# A minibinder against the xanthine dehydrogenase iron-sulfur subunit

The starting design was an 84-residue minibinder that laid its strands and connecting loops across helices and loops of the xanthine dehydrogenase iron-sulfur subunit. All structures and binding changes described here were computed, and none was confirmed by measurement.

Target sequence: MGLTSSEASFTFRLNGSTVTVRAPPAETLLRVLRERLGVRSVKPGCETGECGACTVLLDGAPVTSCTVLISQVEGRDVVTLEGLSGDPLMRYLQDAFVEEGAVQCGYCTPGFLVTAYAFARDSRPSGTRPSDDEIAEAISGNICRCGAYPRIVAAVRRALEVAT

Starting design: MKKLRITVISDYEMEIYEYEVKDKEEVKKIVEELKDKEFPGYKLIPSGPGEYEYEDGIPYFYVAYNPDDEDDDDSTIDFFVYLE

The predicted pose of the binder on its target:
């Protein structure tokens, strides 16, 4: 809360529903989602765009919500992990994460799932299976501290195989 | 009968639980029982403004948190709920 900041109203789509919130224009999307809307799959981490724990989809593209201002979200479409529950691709990813042991720290896992979902979704229409290097690059914006990247890569590859 | 799938994401692991359920009232009960078994003493709350629900009013996502640790989100446990 900024004692000198004025609040404005912002309207955007969140997981398929239209929401309106009041917040200072410079408040981050991360903080609006968590603190004003109670969306808890979006995790605070570095809050500098470096770790990826706060990753959401903005107009379908993965972004670090901690570096997006609420004023930049007006009229746009935000999807969080909660909003992906009905998508079979997310279920395949979750199965694959468990099967490959791709979970190191549960705190960062929701962000990895969102990033991996976006990559896998965009890879399916090409009909070409991405290489392990392409998968690794796509998830490189999310930090893995225990060396689980090979397992996450394998999980994404497995999910894409099942999804075809 | 419907198939209920709960993915639990904790500090140490990710686990998938599957159930057959008759109605939506069983879903919240099952999530609460799983929370009580695996994370005794934590409180379970839905995630989001409540409009993140299946048509029958079941939240897609819950978090469990330690009530004695009110400012520390590092201890939350994520319950991702899918109902066929």

On one side, binder Ile9, Met14 and Ile16 covered a largely nonpolar patch between target Gln94 and Thr109. In the middle, binder Phe61, Phe80 and Tyr82 lay around target Leu81 and Ser85. On the other side, binder Ser47 and Gly48 hydrogen-bonded to the target loop bearing Gly38 and Arg40. Salt bridges joined binder Arg5 to target Asp95 and binder Asp78 to target Lys43.

Each variant was made from, and compared with, the best design at that point, called the template.

## The nonpolar patch and the Ser47 loop

Per the model, isoleucine 16 to threonine with valine 81 to glutamate probably impaired recognition of the target. Ile16 had rested on target Asp95 and Val98, whereas threonine only grazed Val98, and position 81 lost its faint contact with target Ser85. Poorer coverage of the patch was a plausible cause, though neither replacement was tested alone.

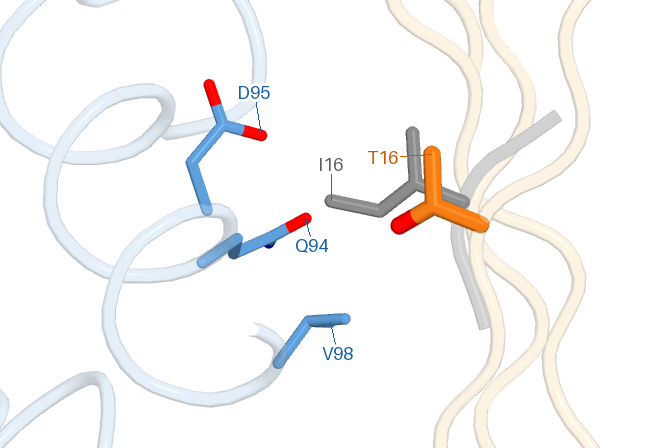
Isoleucine 16 to threonine beside target Gln94, Asp95 and Val98, with the old side chain gray, the new one orange and target residues blue. Only one of the repeated predictions is pictured each time, with dashes for its possible hydrogen bonds; a bond that most other predictions lack is treated as absent in the text.

With serine 47 to tyrosine and tyrosine 52 to leucine included, the binder was expected to fall far short of the template. Ser47 had hydrogen-bonded to target Glu82 and the backbone of Gly38 and Arg40, while binder Tyr52 leaned on target Asn15 and Glu82. The variant could not be placed reliably, perhaps because a bulky ring could not reproduce serine's close hydrogen bonds.

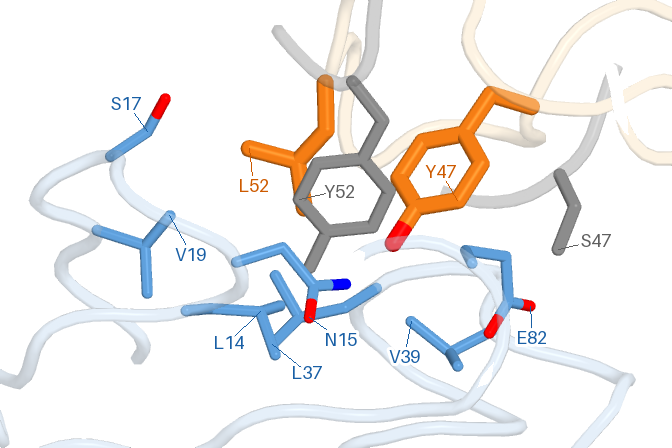
Serine 47 to tyrosine and tyrosine 52 to leucine near target Asn15, Val39 and Glu82.

Next to the template, the variant with isoleucine 9 to serine and phenylalanine 80 to leucine was predicted to bind far worse. Ile9 had covered target Gly106 and Thr109, and binder Phe80 had met target Leu81, Ser85, Met90 and Gln94. No dependable complex emerged, but both replacements removed nonpolar bulk that probably helped seat the strands.

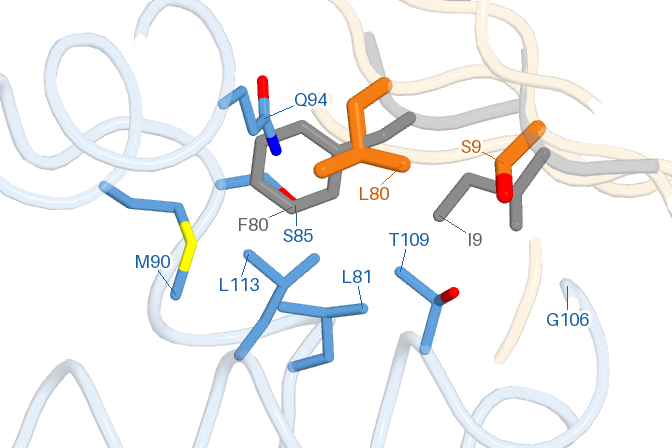
Phenylalanine 80 to leucine and isoleucine 9 to serine among target Leu81, Met90, Gly106 and Thr109.

Consider glutamate 13 to valine with methionine 14 to threonine: modelled affinity dropped sharply. Glu13 had only brushed target Val103, but binder Met14 had reached target Gln94, Phe97, Val98 and Val103. Although the new arrangement was uncertain, losing methionine's long, flexible side chain seemed the likelier cause.

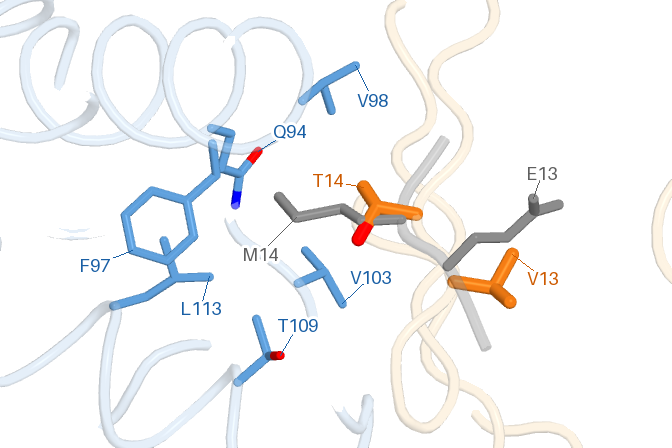
Methionine 14 to threonine and glutamate 13 to valine, laid onto the earlier design's pose, near target Phe97, Val98 and Val103.

In our computational screen, methionine 14 to isoleucine with serine 47 to isoleucine was predicted to weaken binding greatly. The binder had no trustworthy placement. Isoleucine kept position 14 nonpolar but shorter and branched, and it removed the hydroxyl at position 47, so either replacement could have been responsible.

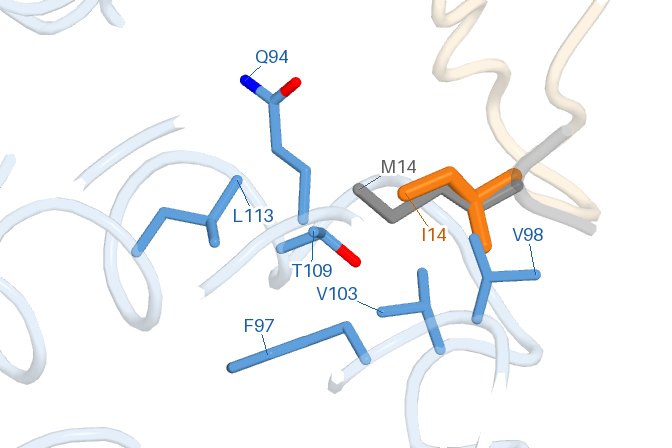
Methionine 14 to isoleucine beside target Gln94, Phe97, Val98 and Val103.

According to the model, arginine 5 to lysine with serine 47 to arginine probably impaired recognition severely. Arg5 had held target Asp95 and the backbone of Arg91. The new contacts could not be established, but an arginine at binder position 47 may have brought unwelcome bulk and positive charge near target Arg40.

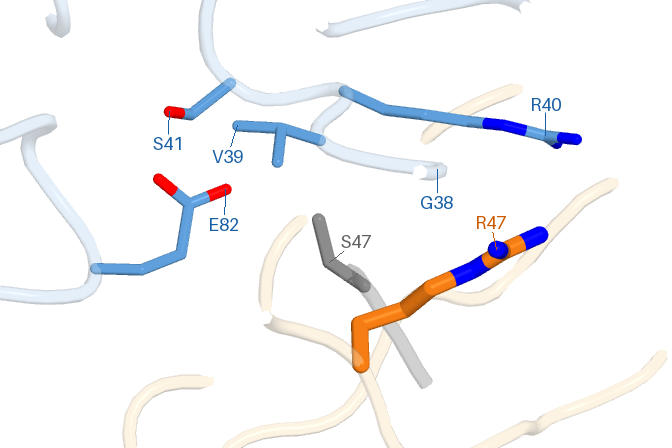
Serine 47 to arginine near target Gly38, Arg40 and Glu82.

## The central strands and flanking salt bridges

Carrying serine 47 to glycine and phenylalanine 61 to tyrosine, the binder was expected to underperform the template. Phe61 had sat against target Ser41, Leu81 and Glu82, and tyrosine instead hydrogen-bonded to Glu82 and the backbone of Arg40 and Ser41. Binder Gly47 merely skimmed target Gly38. The new hydrogen bonds apparently did not make up for the contacts given up.

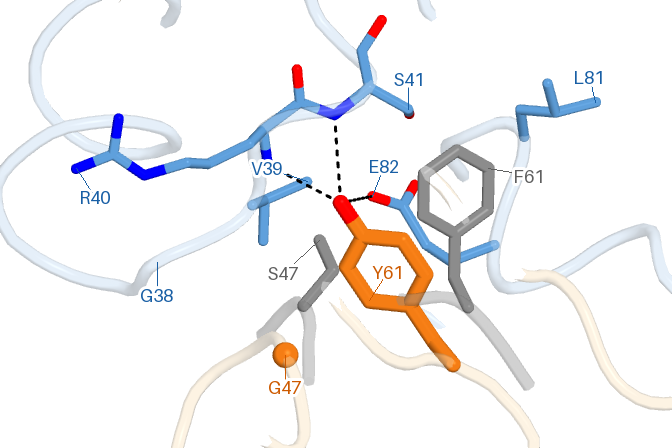
Phenylalanine 61 to tyrosine and serine 47 to glycine near target Gly38, Arg40, Ser41 and Glu82.

Take glycine 48 to aspartate with aspartate 78 to leucine: predicted affinity was lowered. Position 48 lost its backbone hydrogen bond to target Gly38, and position 78 traded the salt bridge with target Lys43 for contact with Ser41. The binder shifted, and its Ser47 let go of the target backbone, suggesting that these polar links helped hold it in register.

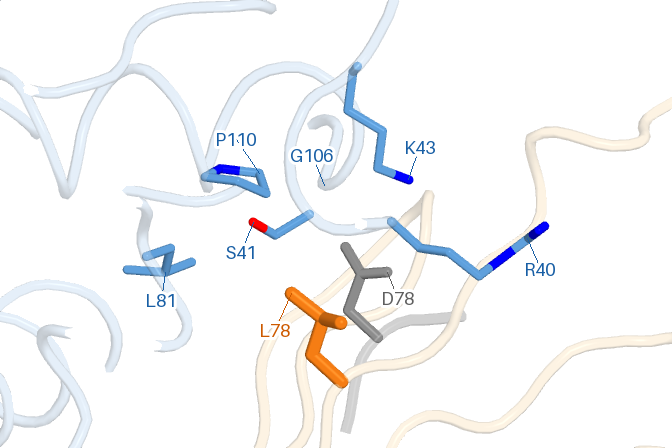
Aspartate 78 to leucine beside target Arg40, Ser41 and Lys43.

In the screen, arginine 5 to lysine with threonine 76 to lysine was predicted to weaken binding. Lys5 lost the salt bridge to target Asp95 and sat against the like-charged target Arg91. Binder Lys76 lacked threonine's hydrogen bond to target Lys43. Positive charge alone did not reproduce arginine's contacts.

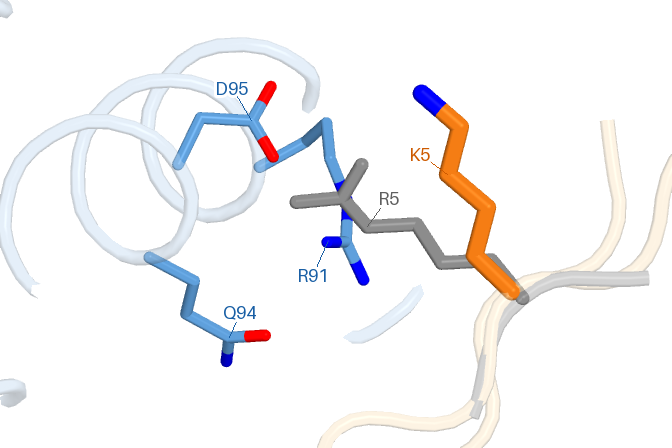
Arginine 5 to lysine beside target Arg91, Gln94 and Asp95.

Per the model, glycine 48 to aspartate with phenylalanine 61 to tyrosine probably impaired recognition. Asp48 again lacked the backbone bond to target Gly38, possibly because the loop needed glycine's flexibility. Binder Tyr61 touched only target Glu82, this time without hydrogen bonds, and binder Phe80 came away from target Met90 and Gln94.

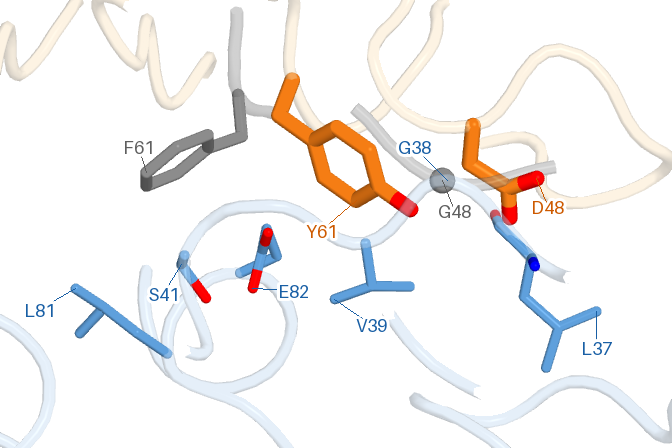
Phenylalanine 61 to tyrosine and glycine 48 to aspartate near target Leu37, Gly38 and Glu82.

With aspartate 78 to arginine and phenylalanine 80 to methionine, the binder was expected to trail the template by a wide margin. Its position on the target was unresolved. Reversing the charge facing target Lys43 and removing the central aromatic ring were both plausible causes.

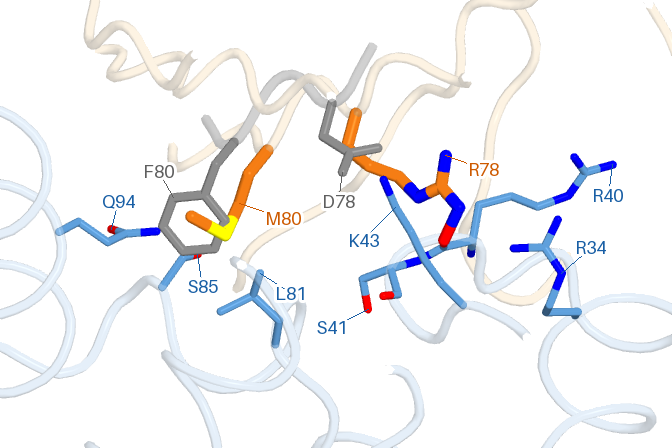
Phenylalanine 80 to methionine and aspartate 78 to arginine near target Lys43, Leu81 and Ser85.

Next to the template, still the starting design, the variant with tyrosine 54 to phenylalanine and phenylalanine 61 to histidine was predicted to bind better. Position 54 lost a marginal contact with target Ser85, and binder His61 settled against target Arg40, Ser41 and Glu82. Binder Phe80 gained target Ser41 and Glu82, although binder Ser47 and Thr76 lost hydrogen bonds to target Glu82 and Lys43, respectively. A smaller, polar ring may have suited the polar surroundings of position 61, but neither replacement was isolated. Both were carried forward in the new template.

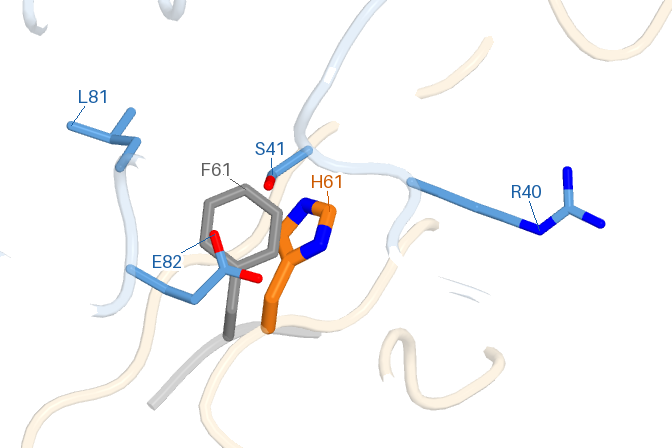
Phenylalanine 61 to histidine among target Arg40, Ser41, Leu81 and Glu82.

## The first two strands and the interface rim

Consider glutamate 15 to proline with phenylalanine 54 to leucine: computed affinity fell far below the template's. Glu15 had hardly reached target Val98, and neither residue at binder position 54 made lasting contact. Binder Asp11 and Tyr12 rearranged against target Gly106 and Gln104. The contacts explained little, though proline, lacking a backbone NH, may have disrupted the second strand.

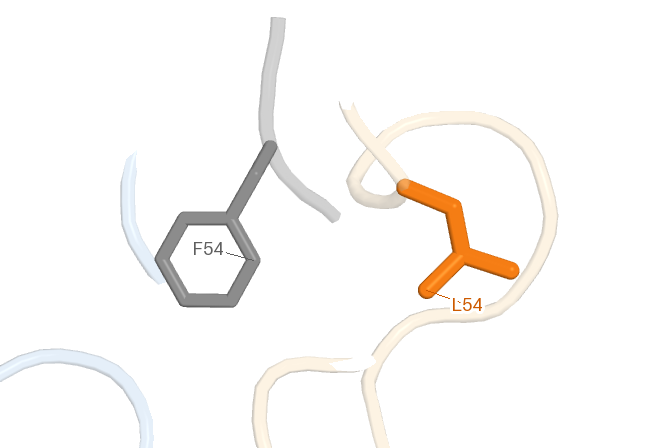
Phenylalanine 54 to leucine, with the old binder laid onto the new pose and no target residue close enough to draw.

In our screen, arginine 5 to tyrosine with tyrosine 82 to threonine was predicted to weaken binding greatly. Tyr5 still lay against target Arg91 but lost arginine's hydrogen bonds and its salt bridge to Asp95. Binder Thr82 hydrogen-bonded to the backbone of target Ser85, where the ring had covered Ser85 and Gly86. New hydrogen bonds from binder Ser47 and His61 to target Glu82 apparently could not compensate.

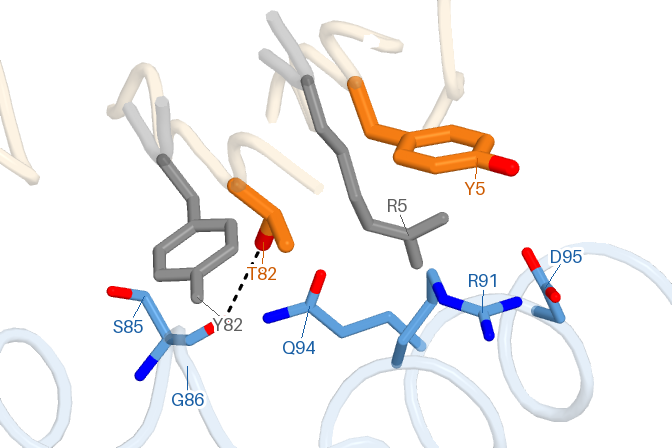
Arginine 5 to tyrosine and tyrosine 82 to threonine near target Ser85, Gly86, Arg91 and Asp95.

By the model's account, isoleucine 9 to asparagine with isoleucine 16 to phenylalanine probably impaired recognition severely. Asn9 stayed on target Thr109 and hydrogen-bonded to the Gly106 backbone, while binder Phe16 kept target Val98 but lost Gln94 and Asp95. Binder Met14 also left target Phe97. The patch seemed to prefer closely fitting aliphatic side chains to added polarity or bulk.

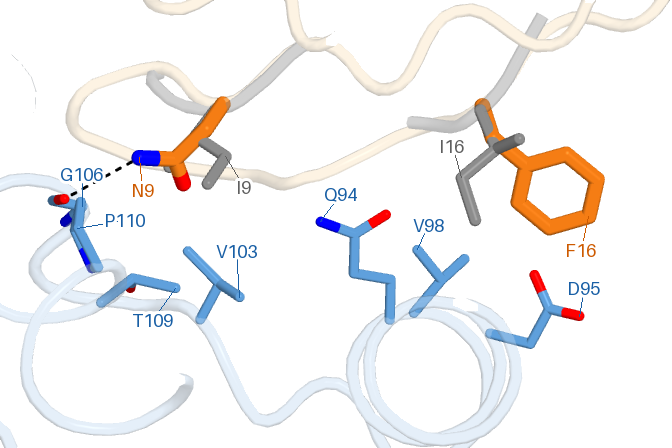
Isoleucine 9 to asparagine and isoleucine 16 to phenylalanine near target Asp95, Val98, Gly106 and Thr109.

With glutamate 53 to glutamine and aspartate 78 to glutamate included, the binder was expected to underperform the template. Position 53 had no stable target contact before or after, and Glu78 kept the salt bridge to target Lys43. The contacts did not explain this result.

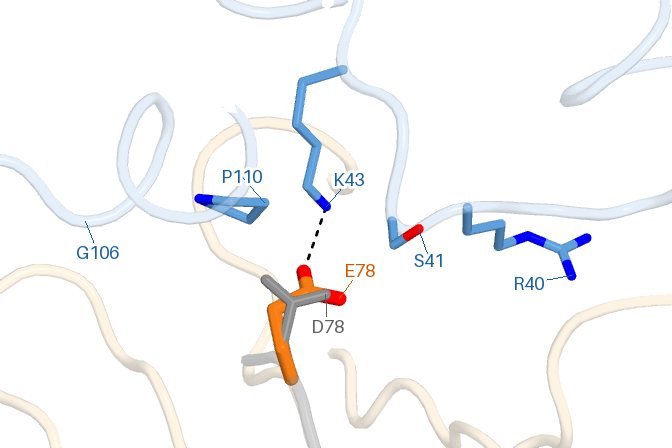
Aspartate 78 to glutamate beside target Ser41 and Lys43.

Compared with the template, the variant with aspartate 11 to valine and proline 59 to glycine was predicted to bind better. Val11 kept the backbone hydrogen bond to target Gly106, and binder Gly59 lightly touched target Ser85, where proline had made no lasting contact. Binder Ile45 regained target Arg40 as binder His61 left it, and binder Ser47 recovered its hydrogen bond to target Glu82 while losing that to Gly38. These exchanges gave no clear cause, though removing proline from a strand may have let the sheet settle. Both replacements were kept.

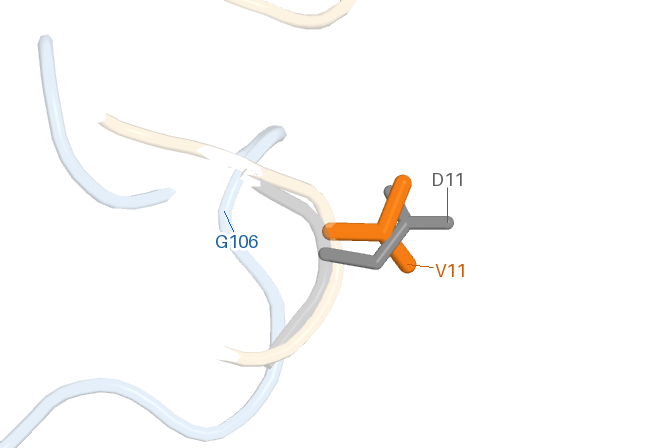
Aspartate 11 to valine beside target Gly106.

## The whole interface

That variant was the best overall and was predicted to bind far better than the starting design, with a confidently modelled interface. It combined aspartate 11 to valine, tyrosine 54 to phenylalanine, proline 59 to glycine and phenylalanine 61 to histidine. In its complex, binder Phe54 lay on target Gly83, Ser85 and Gly86, and binder Asp73 formed a salt bridge with target Arg34.

Final design: MKKLRITVISVYEMEIYEYEVKDKEEVKKIVEELKDKEFPGYKLIPSGPGEYEFEDGIGYHYVAYNPDDEDDDDSTIDFFVYLE

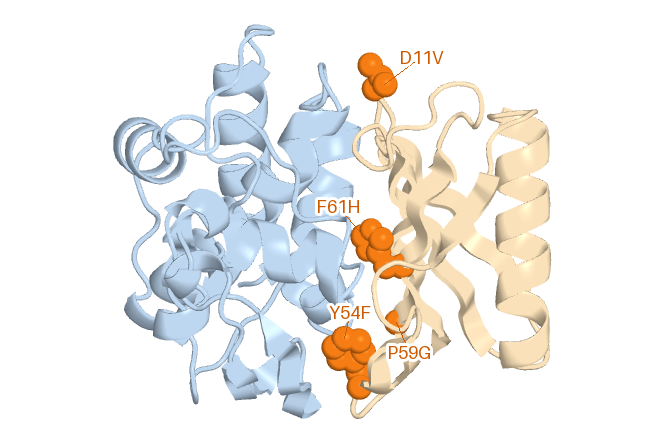
The final complex, with the target pale blue, the binder pale orange and side chains that differ from the start as orange spheres.

Because replacements came in pairs, preferences at single positions remained inferences. The predictions favored nonpolar, non-aromatic side chains at binder positions 9, 14 and 16, including a long methionine reaching target Phe97. They also favored aromatic rings at binder positions 80 and 82 around target Ser85 and, alongside binder Phe54, histidine at position 61 facing target Glu82. On the polar flanks they favored binder Arg5 opposite target Asp95, binder Asp78 opposite target Lys43, and the binder's small Ser47 and Gly48 against the target backbone.

The variants predicted to bind worse pointed to what to avoid in the binder: bulk or a missing hydroxyl at position 47, aspartate at 48, tyrosine at 61, polar side chains over the nonpolar patch, proline within a strand, and even charge-preserving replacements at positions 5 and 78.